# Designing an antibody Fv against a Nonomuraea carboxymuconolactone decarboxylase family protein

Target, a carboxymuconolactone decarboxylase family protein from Nonomuraea (possibly one domain of it): MTEMHFADLWSRDSLSFRDRRLLLLGLFVGQGGLDEEIAVQLDAALRAGELSVEEARELVAFLTHYAGWARGARLNAQLENLVDGLSQG

Starting Fv, numbered sequentially along each chain: VH: QVQLVESGGGVVQPGGSLRLSCAASGFTFSSYFMHWVRQVPGKGLEWVAIILPKSGLGYYADSVQGRFTISRDNSKKTLFLRMNSLRAEDTAVYYCAKSVQFFGKFDYWGQGTLVTVSS VL: DIQMTQSPSTLSASVGDRVTITCRASQGVESFLAWYQQKPGKAPKLLIYKASNLQSGVPSRFSGSGSGTEFTLTITSLQPEDFATYYCQQYFPLSTFGQGTKVEIK

A model of the two together, with the target as the first chain:
């Protein structure tokens, strides 16, 4: 993937950074086995303030409905491990 | 200061219906996942149902799916469990509980209300 | 479903004793395990979450350890108020509870 294509996708105005992260999270959870990719997107969204912890916890419930309990539980584990890291201050 | 107070338990015949209520205070009710968890007197605990904080979507244990309905009224800070087609095995103390996560520990529990299903 | 098995079912102990309770999961639950204390006629009270984190307001004589499939709750100096039944709960993914361990006066 070229640097230009990646930067262009993330700089466009039609979808916000938040919109694109939610799309990627849905895609990655739905595919399964993408724990590192999920962690990168969750960490970025939380640190940038694009998602609150409360919103992310609701996202776990939402994606569990569509992706199943096993994948929802993996997302929950990823989120709650990140949240523990953020509260270590 | 957190309080959860269950009510509506009682004795009912098999096939009957009951509606449990849980009055909440001392926290922002609409920010928490709410649950029902039951316990057969002197025996183990079984998770029954969860309801999402705002959308009101409910999910159920297999043992009660299709018979029980969880609901909430955030303006009145009240959680409900509508129980239909009750069976003897539904006899238990029913607790309401709160959590911050969909998959999580239960931060606080009410004192419970007894449901007895018998002829 | 992930089944949780506690041992022992009943434990007799004296004030001041060190008490250890074990919880075994039928499948790995990582560290997503909680411990509860329940006294007769009362609701369960959260003691430990995420295997080893002490809940606010819980005395430091309580501690938890383990990961994967094996977990322990330890009370380092048993007090009169600690005679109760203890339950473990996994939350990875569906909540299931152990059958309980009753700690009784010797």
């Amino acid at each position: 993937m070229t640097e230009m294509h990646f930067a262009d996708l993330w700089s466009r105005d039609s979808l916000s950074f938040r919109d694109r992260r939610l799309l990627l999270l849905g895609l990655f959870v739905g595919q399964g086995g993408l724990d590192e990719e999920i962690a990168v997107q969750l960490d970025a969204a939380l640190r940038a303030g694009e998602l609150s912890v409360e919103e992310a916890r609701e996202l776990v419930a939402f994606l569990t409905h569509y992706a199943g309990w096993a994948r929802g539980a993996r997302l929950n584990a990823q989120l709650e491990n990140l949240v523990d890291g953020l509260s270590q201050g | 200061q957190v309080q959860l107070v269950e009510s509506g338990g009682g004795v009912v015949q098999p096939g009957g219906s009951l509606r449990l209520s849980c009055a909440a205070s001392g926290f922002t009710f609409s920010s928490y996942f709410m649950h029902w968890v039951r316990q057969v007197p002197g025996k183990g605990l079984e998770w029954v149902a969860i309801i999402l904080p705002k959308s009101g979507l409910g999910y159920y244990a297999d043992s009660v799916q299709g018979r029980f309905t969880i609901s909430r009224d955030n303006s009145k800070k009240t959680l409900f469990l509508r129980m239909n087609s009750l069976r003897a095995e539904d006899t238990a103390v029913y607790y309401c509980a709160k959590s911050v996560q969909f998959f999580g520990k239960f931060d606080y529990w009410g004192q419970g209300t007894l449901v007895t299903v018998s002829s | 479903d992930i089944q949780m098995t506690q041992s022992p079912s009943t434990l007799s102990a004296s004030v001041g004793d060190r008490v250890t309770i074990t919880c075994r999961a039928s499948q790995g639950v990582e560290s997503f395990l909680a411990w509860y204390q329940q006294k007769p006629g009362k609701a369960p009270k959260l003691l430990i979450y995420k295997a080893s984190n002490l809940q606010s307001g819980v005395p430091s004589r309580f501690s938890g350890s383990g990961s994967g499939t094996e977990f322990t709750l330890t009370i380092t100096s048993l007090q009169p108020e600690d005679f109760a039944t203890y339950y473990c709960q996994q939350y990875f993914p569906l909540s299931t509870f152990g059958q309980g361990t009753k700690v009784e006066i010797k």

All structures and substitution effects here come from computational prediction, not from measurement.

## Round 1

Changing light Glu30 to Lys is expected to reduce affinity sharply. The glutamate forms a salt bridge with target Arg74, and with lysine the complex can no longer be placed with confidence. Reversing the charge probably turns an attraction into a repulsion.

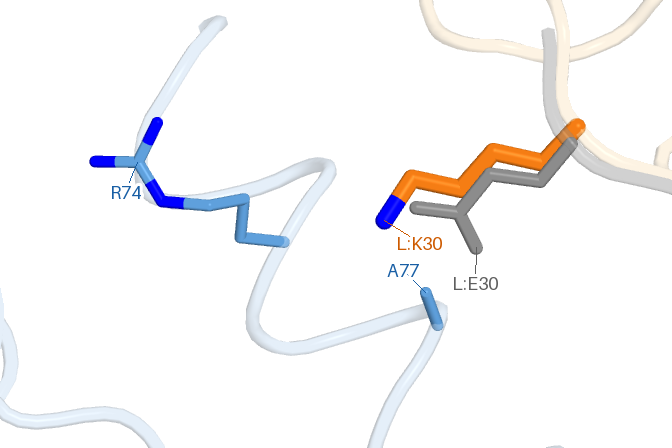
Light Glu30 to Lys near target Arg74 and Ala77, with the old side chain gray, the new one orange and target residues blue. Only one of the repeated predictions is pictured each time, with dashes for its possible hydrogen bonds; the text goes by what most predictions agree on, which may be fewer bonds.

## Round 2

Heavy Phe103 to Asp is computed to be highly unfavorable. This CDR-H3 phenylalanine rests against target Val60, Thr64, Trp69, Gly72, Ala73 and Asn76, with a backbone hydrogen bond to Asn76. The variant has no reliable binding mode, plausibly because a small, charged side chain cannot cover this largely nonpolar patch.

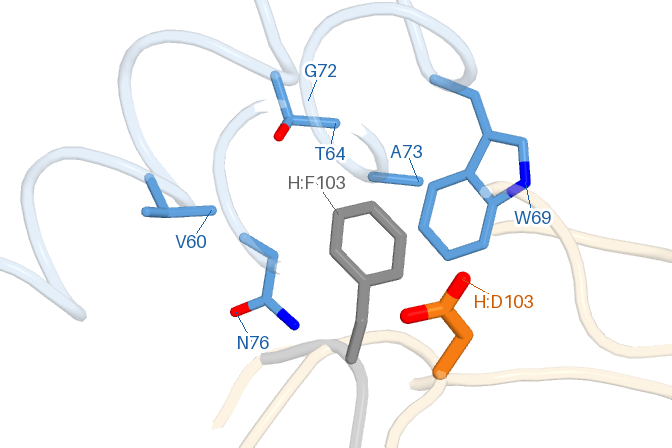
Heavy Phe103 to Asp among target Val60, Thr64, Trp69, Gly72, Ala73 and Asn76.

## Round 3

For heavy Phe103 to Leu, the predicted effect is strongly negative. The ring's contacts around target Trp69 again give way to an uncertain placement. Since leucine is also nonpolar, the site seems to need the size or flat shape of phenylalanine as well as its hydrophobicity.

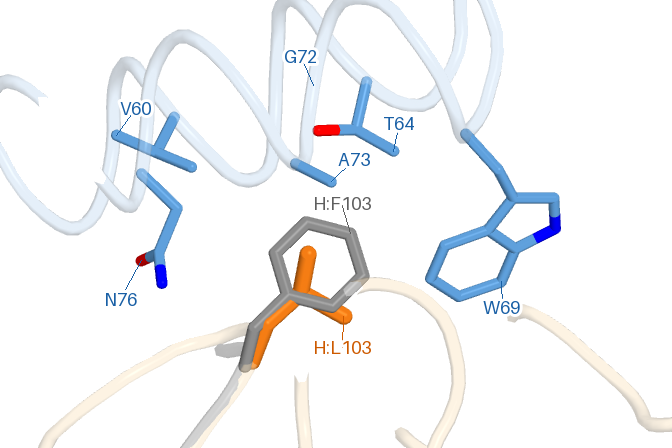
Heavy Phe103 to Leu, shown with target Val60, Thr64, Trp69, Gly72, Ala73 and Asn76.

## Round 4

Heavy Leu52 to Ser is expected to enhance affinity, and the variant becomes the best design so far. Leucine leans on target Ala61, whereas serine hydrogen-bonds to target Glu58. Heavy Lys54 and Ser55 also gain hydrogen bonds to Glu58, although heavy Tyr59 loses its bond to target His65. The smaller residue may let CDR-H2 settle around the carboxylate.

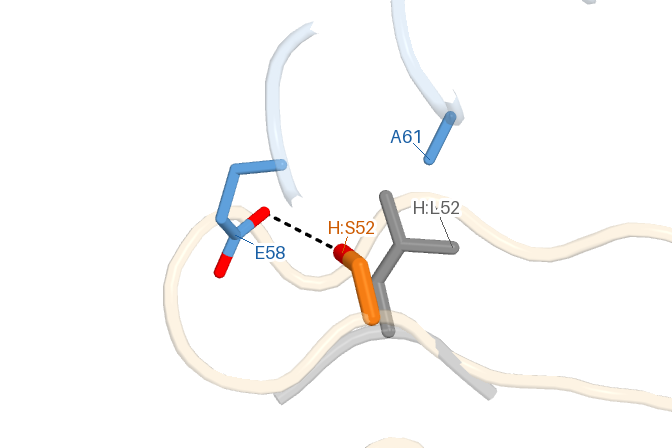
Heavy Leu52 to Ser beside target Glu58 and Ala61.

## Round 5

Together, heavy Phe103 to Arg and light Lys50 to Thr are far inferior by the score. No dependable arrangement of the complex emerges. Arginine puts a charge where the ring covered nonpolar surface, and threonine replaces a lysine that hydrogen-bonds to target Asn81 and forms a salt bridge with target Asp84. Either loss could be responsible.

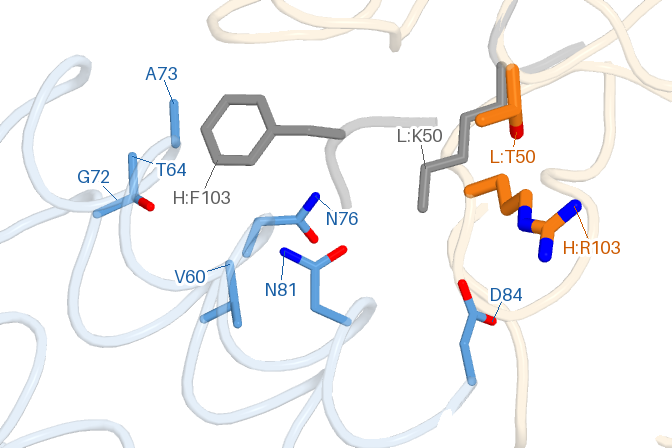
Heavy Phe103 to Arg and light Lys50 to Thr, laid onto the earlier design's pose, with target Val60, Thr64, Gly72, Ala73, Asn76, Asn81 and Asp84.

## Round 6

Pairing heavy Phe103 to Glu with light Leu94 to Ile is expected to hurt. Glutamate keeps the contact with target Trp69 and the backbone hydrogen bond to target Asn76, but gives up the ring's other packing. Isoleucine meets Trp69 as leucine does, while light Phe92 leaves target Ala73. The missing ring is the likelier cause, though neither substitution is tested alone.

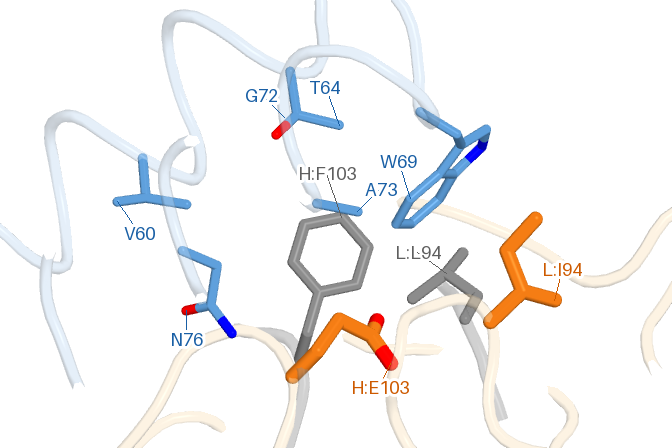
Heavy Phe103 to Glu and light Leu94 to Ile, with target Val60, Thr64, Trp69, Gly72, Ala73 and Asn76.

## Round 7

Heavy Phe33 to Leu is expected to reduce affinity greatly. The CDR-H1 ring lies against target Arg57 and Ala61, while leucine makes no lasting contact. Heavy Lys54 also loses its salt bridge with target Glu54, and both it and heavy Ser55 lose backbone hydrogen bonds to target Glu58. The ring may therefore help hold the neighboring loop against the helix.

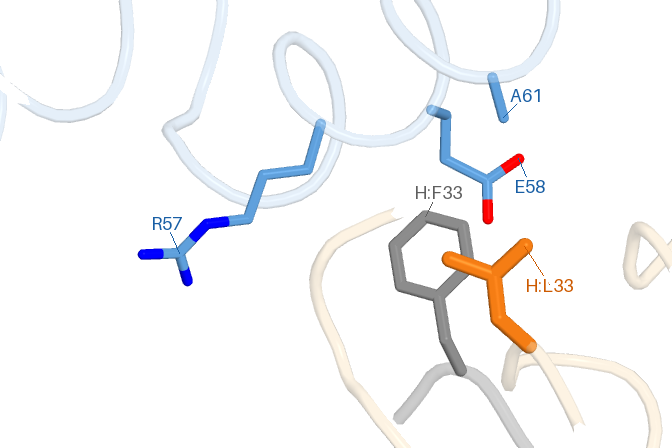
Heavy Phe33 to Leu near target Arg57, Glu58 and Ala61.

## Round 8

The predicted effect of heavy Phe102 to Leu is negative. Leucine reaches the same target residues, Val60, Ala61 and Thr64, but the surroundings loosen. Heavy Phe103 leaves Val60, light Phe92 leaves target Ala73, and heavy Ser55 loses its backbone hydrogen bond to target Glu58. The larger ring appears to support the fit of nearby loops.

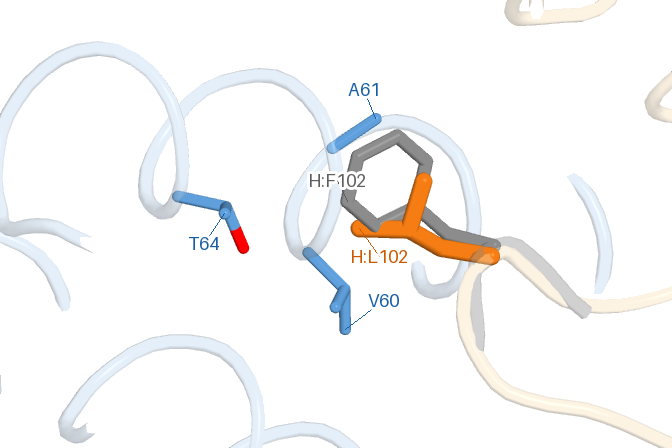
Heavy Phe102 to Leu against target Val60, Ala61 and Thr64.

## Round 9

Heavy Gln101 to Arg is computed to be unfavorable. Glutamine touches and hydrogen-bonds to target Glu80. Arginine forms salt bridges with target Glu80 and Asp84, but also brings its positive charge close to target Arg57. That repulsion may outweigh the new pairings, so a neutral polar residue seems better suited to this mix of charges.

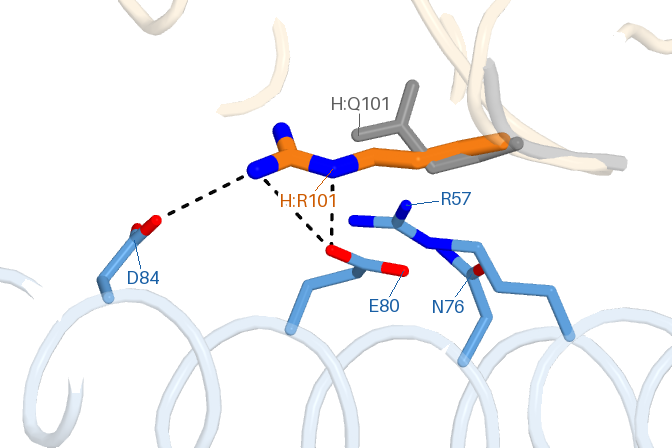
Heavy Gln101 to Arg among target Arg57, Asn76, Glu80 and Asp84.

## Round 10

Light Leu94 to Pro is expected to help and is carried forward. Both residues sit against target Trp69, so the differences lie elsewhere. Heavy Phe102 reaches target Asn76, light Glu30 hydrogen-bonds to target Asn81, and light Phe32 meets target Glu80. Meanwhile, heavy Gln101 loses its hydrogen bond to Glu80, and heavy Phe103 leaves target Val60 and Gly72. Proline restricts the backbone and may hold CDR-L3 in a shape that improves the overall fit.

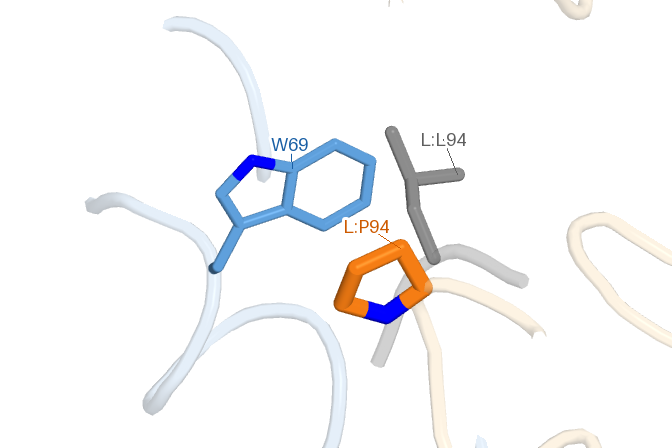
Light Leu94 to Pro beside target Trp69.

## Round 11

Heavy Phe103 to Asp with light Pro93 to Leu is far inferior by the score. Phenylalanine rests on target Trp69, whereas aspartate only grazes target Asn76. Leucine keeps proline's contact with Trp69 but not with target Ala73. Heavy Pro53 and Val100 also part from target Glu58 and Arg57, respectively. The aspartate is highly unfavorable alone in round 2, so this result says little about the leucine.

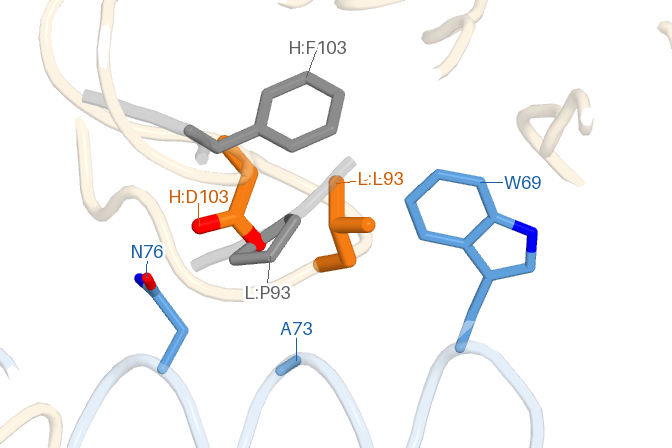
Light Pro93 to Leu and heavy Phe103 to Asp, with target Trp69, Ala73 and Asn76.

## Round 12

Heavy Ser52 to Ala with light Pro93 to Ile leaves predicted affinity about the same, and neither is kept. By this stage the serine only brushes target Glu58 and Ala61, and alanine likewise brushes Glu58. Isoleucine retains target Ala73 but loses target Trp69, amid mixed gains and losses elsewhere. Unless the two effects cancel, small size may matter more than a hydroxyl at heavy position 52.

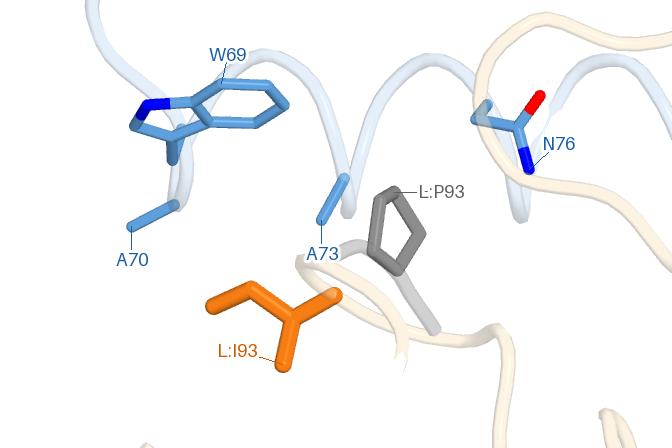
Light Pro93 to Ile near target Trp69, Ala70, Ala73 and Asn76.

## Round 13

Combining heavy Pro53 to Leu with light Tyr91 to Lys is expected to reduce affinity. Leucine keeps proline's packing on target Glu58, adds a backbone hydrogen bond to it and reaches target Glu54. Lysine loses tyrosine's faint contact with target Asn76. Heavy Gln101 gains hydrogen bonds, but the contacts gained in round 10 disappear. Altered loop shapes could be the cause, with neither substitution singled out.

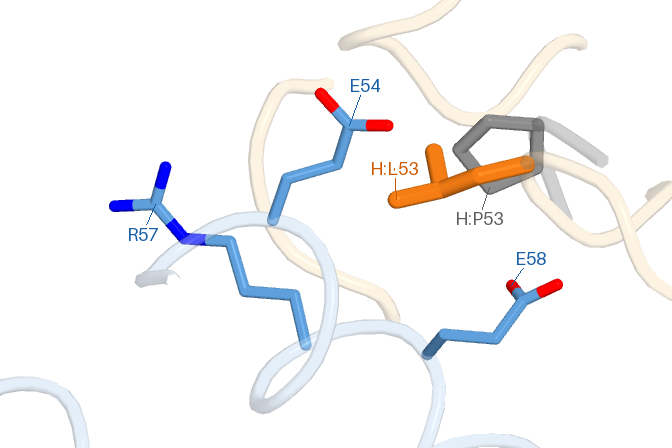
Heavy Pro53 to Leu alongside target Glu54, Arg57 and Glu58.

## Round 14

Heavy Lys54 to Tyr with light Glu30 to Ser is computed to be very unfavorable. Tyrosine lies against target Glu58, without lysine's backbone hydrogen bond to it or salt bridge with target Glu54. Serine gives up both the salt bridge with target Arg74 and the hydrogen bond to target Asn81. New contacts near target His65 and Trp69 apparently cannot offset polar losses on both chains.

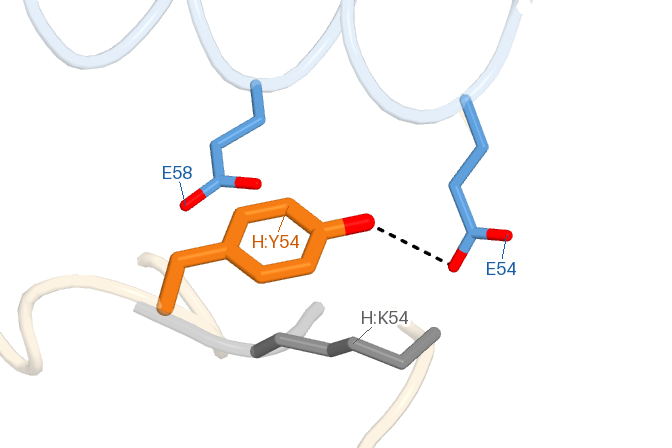
Heavy Lys54 to Tyr near target Glu54 and Glu58.

## Round 15

Heavy Lys105 to Pro with light Pro93 to Ser is superior by the score, and both enter the best design so far. Heavy position 105 has no stable target contact before or after, and serine trades proline's packing on target Trp69 and Ala73 for a slight touch on Ala73. These local contacts do not explain the gain.

Elsewhere, heavy framework residue Trp47 reaches Trp69, heavy Phe103 meets Ala73, and heavy Gln101 regains its hydrogen bond to target Glu80. Heavy Phe102 leaves target Asn76, and light Phe92 leaves Ala73. Either substitution might act by reshaping its loop.

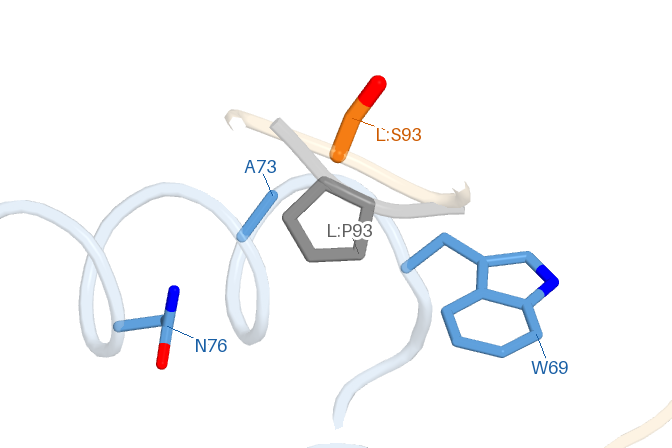
Light Pro93 to Ser with target Trp69, Ala73 and Asn76.

## Round 16

Light Glu30 to Tyr is expected to hurt considerably. Glutamate here hydrogen-bonds to target Asn81, while tyrosine merely skims target Arg74. Light Phe32 also parts from Asn81, and heavy Trp47 from target Trp69. A bulky, neutral ring seems a poor replacement for a carboxylate at this polar edge.

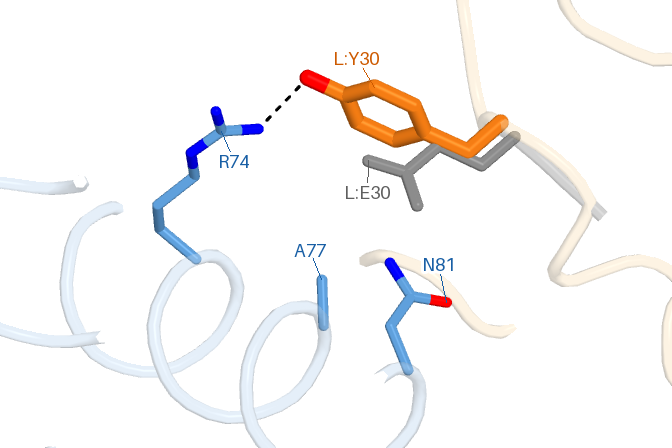
Light Glu30 to Tyr near target Arg74, Ala77 and Asn81.

## Round 17

For heavy Phe103 to Trp with light Glu30 to Gln, the predicted effect is negative. Tryptophan rests on target Thr64 in place of Trp69, Ala73 and Asn76, and heavy Trp47 loses its contact with Trp69. Glutamine preserves the hydrogen bond to target Asn81 but drops the charge. The larger ring may fit poorly, though the lost charge could also contribute.

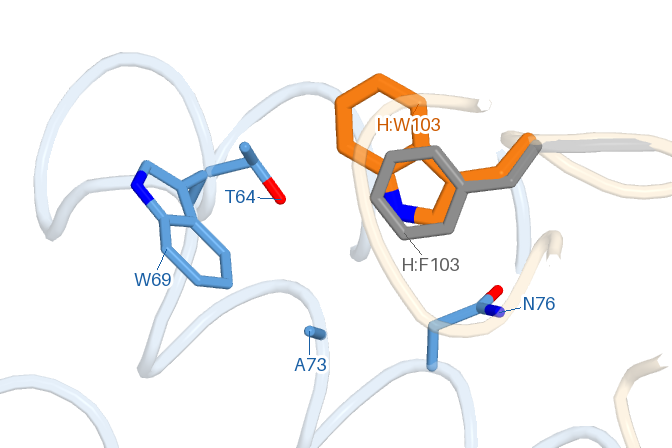
Heavy Phe103 to Trp among target Thr64, Trp69, Ala73 and Asn76.

## Round 18

Light Ser93 to Asp is computed to be about neutral and is not kept. Both side chains make only glancing contact with target Ala73, which probably leaves the added charge with little to influence.

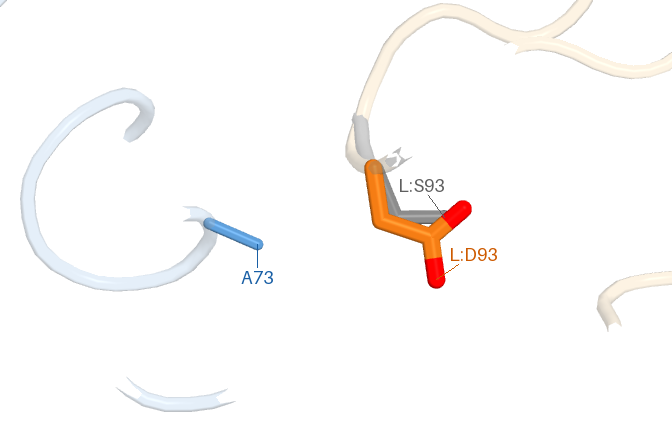
Light Ser93 to Asp beside target Ala73.

## Final design

The best design overall comes from round 15 and carries heavy Leu52 to Ser, heavy Lys105 to Pro, light Pro93 to Ser and light Leu94 to Pro. It is far superior to the start by the score, and its interface is predicted with confidence.

Final sequence: VH: QVQLVESGGGVVQPGGSLRLSCAASGFTFSSYFMHWVRQVPGKGLEWVAIISPKSGLGYYADSVQGRFTISRDNSKKTLFLRMNSLRAEDTAVYYCAKSVQFFGPFDYWGQGTLVTVSS VL: DIQMTQSPSTLSASVGDRVTITCRASQGVESFLAWYQQKPGKAPKLLIYKASNLQSGVPSRFSGSGSGTEFTLTITSLQPEDFATYYCQQYFSPSTFGQGTKVEIK

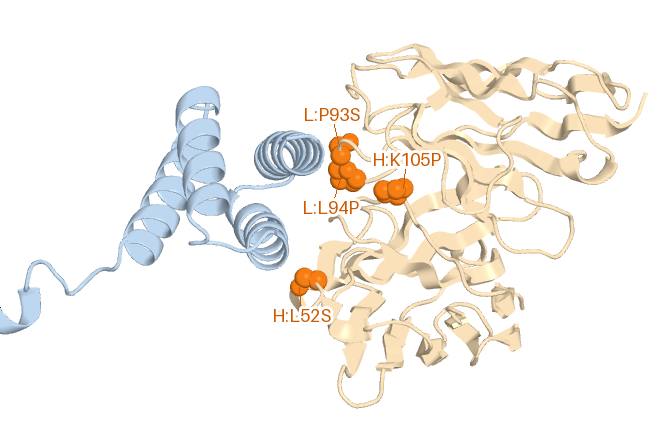
The final complex, with the target pale blue, the binder pale orange and side chains that differ from the start as orange spheres.

## What the target wants from a binder

The predictions favor an aromatic center on the target's helices. Heavy Phe33 covers target Arg57 and Ala61, heavy Phe102 covers target Val60, Ala61, Thr64 and Trp69, and heavy Phe103 covers target Trp69, Ala73 and Asn76. Leucine falls short at all three positions. Heavy Trp47, heavy Tyr59 and light Pro94 also surround Trp69, with proline preferred over leucine at light position 94.

Around that center, the predictions favor matched polar partners. Heavy Lys54 and Ser55 engage target Glu54 and Glu58, apparently helped by a small residue at heavy position 52. Neutral heavy Gln101 suits target Glu80, and light Glu30 suits the edge by target Arg74 and Asn81. Light Lys50 pairs with target Asn81 and Asp84, though it is never changed alone. Light position 93 appears more tolerant, and the benefit of serine there cannot be separated from that of heavy Pro105.

The predictions argue against replacing the central phenylalanines, especially with a charged residue at heavy position 103. They also disfavor lysine or tyrosine at light position 30, and a positive charge at heavy position 101, close to target Arg57.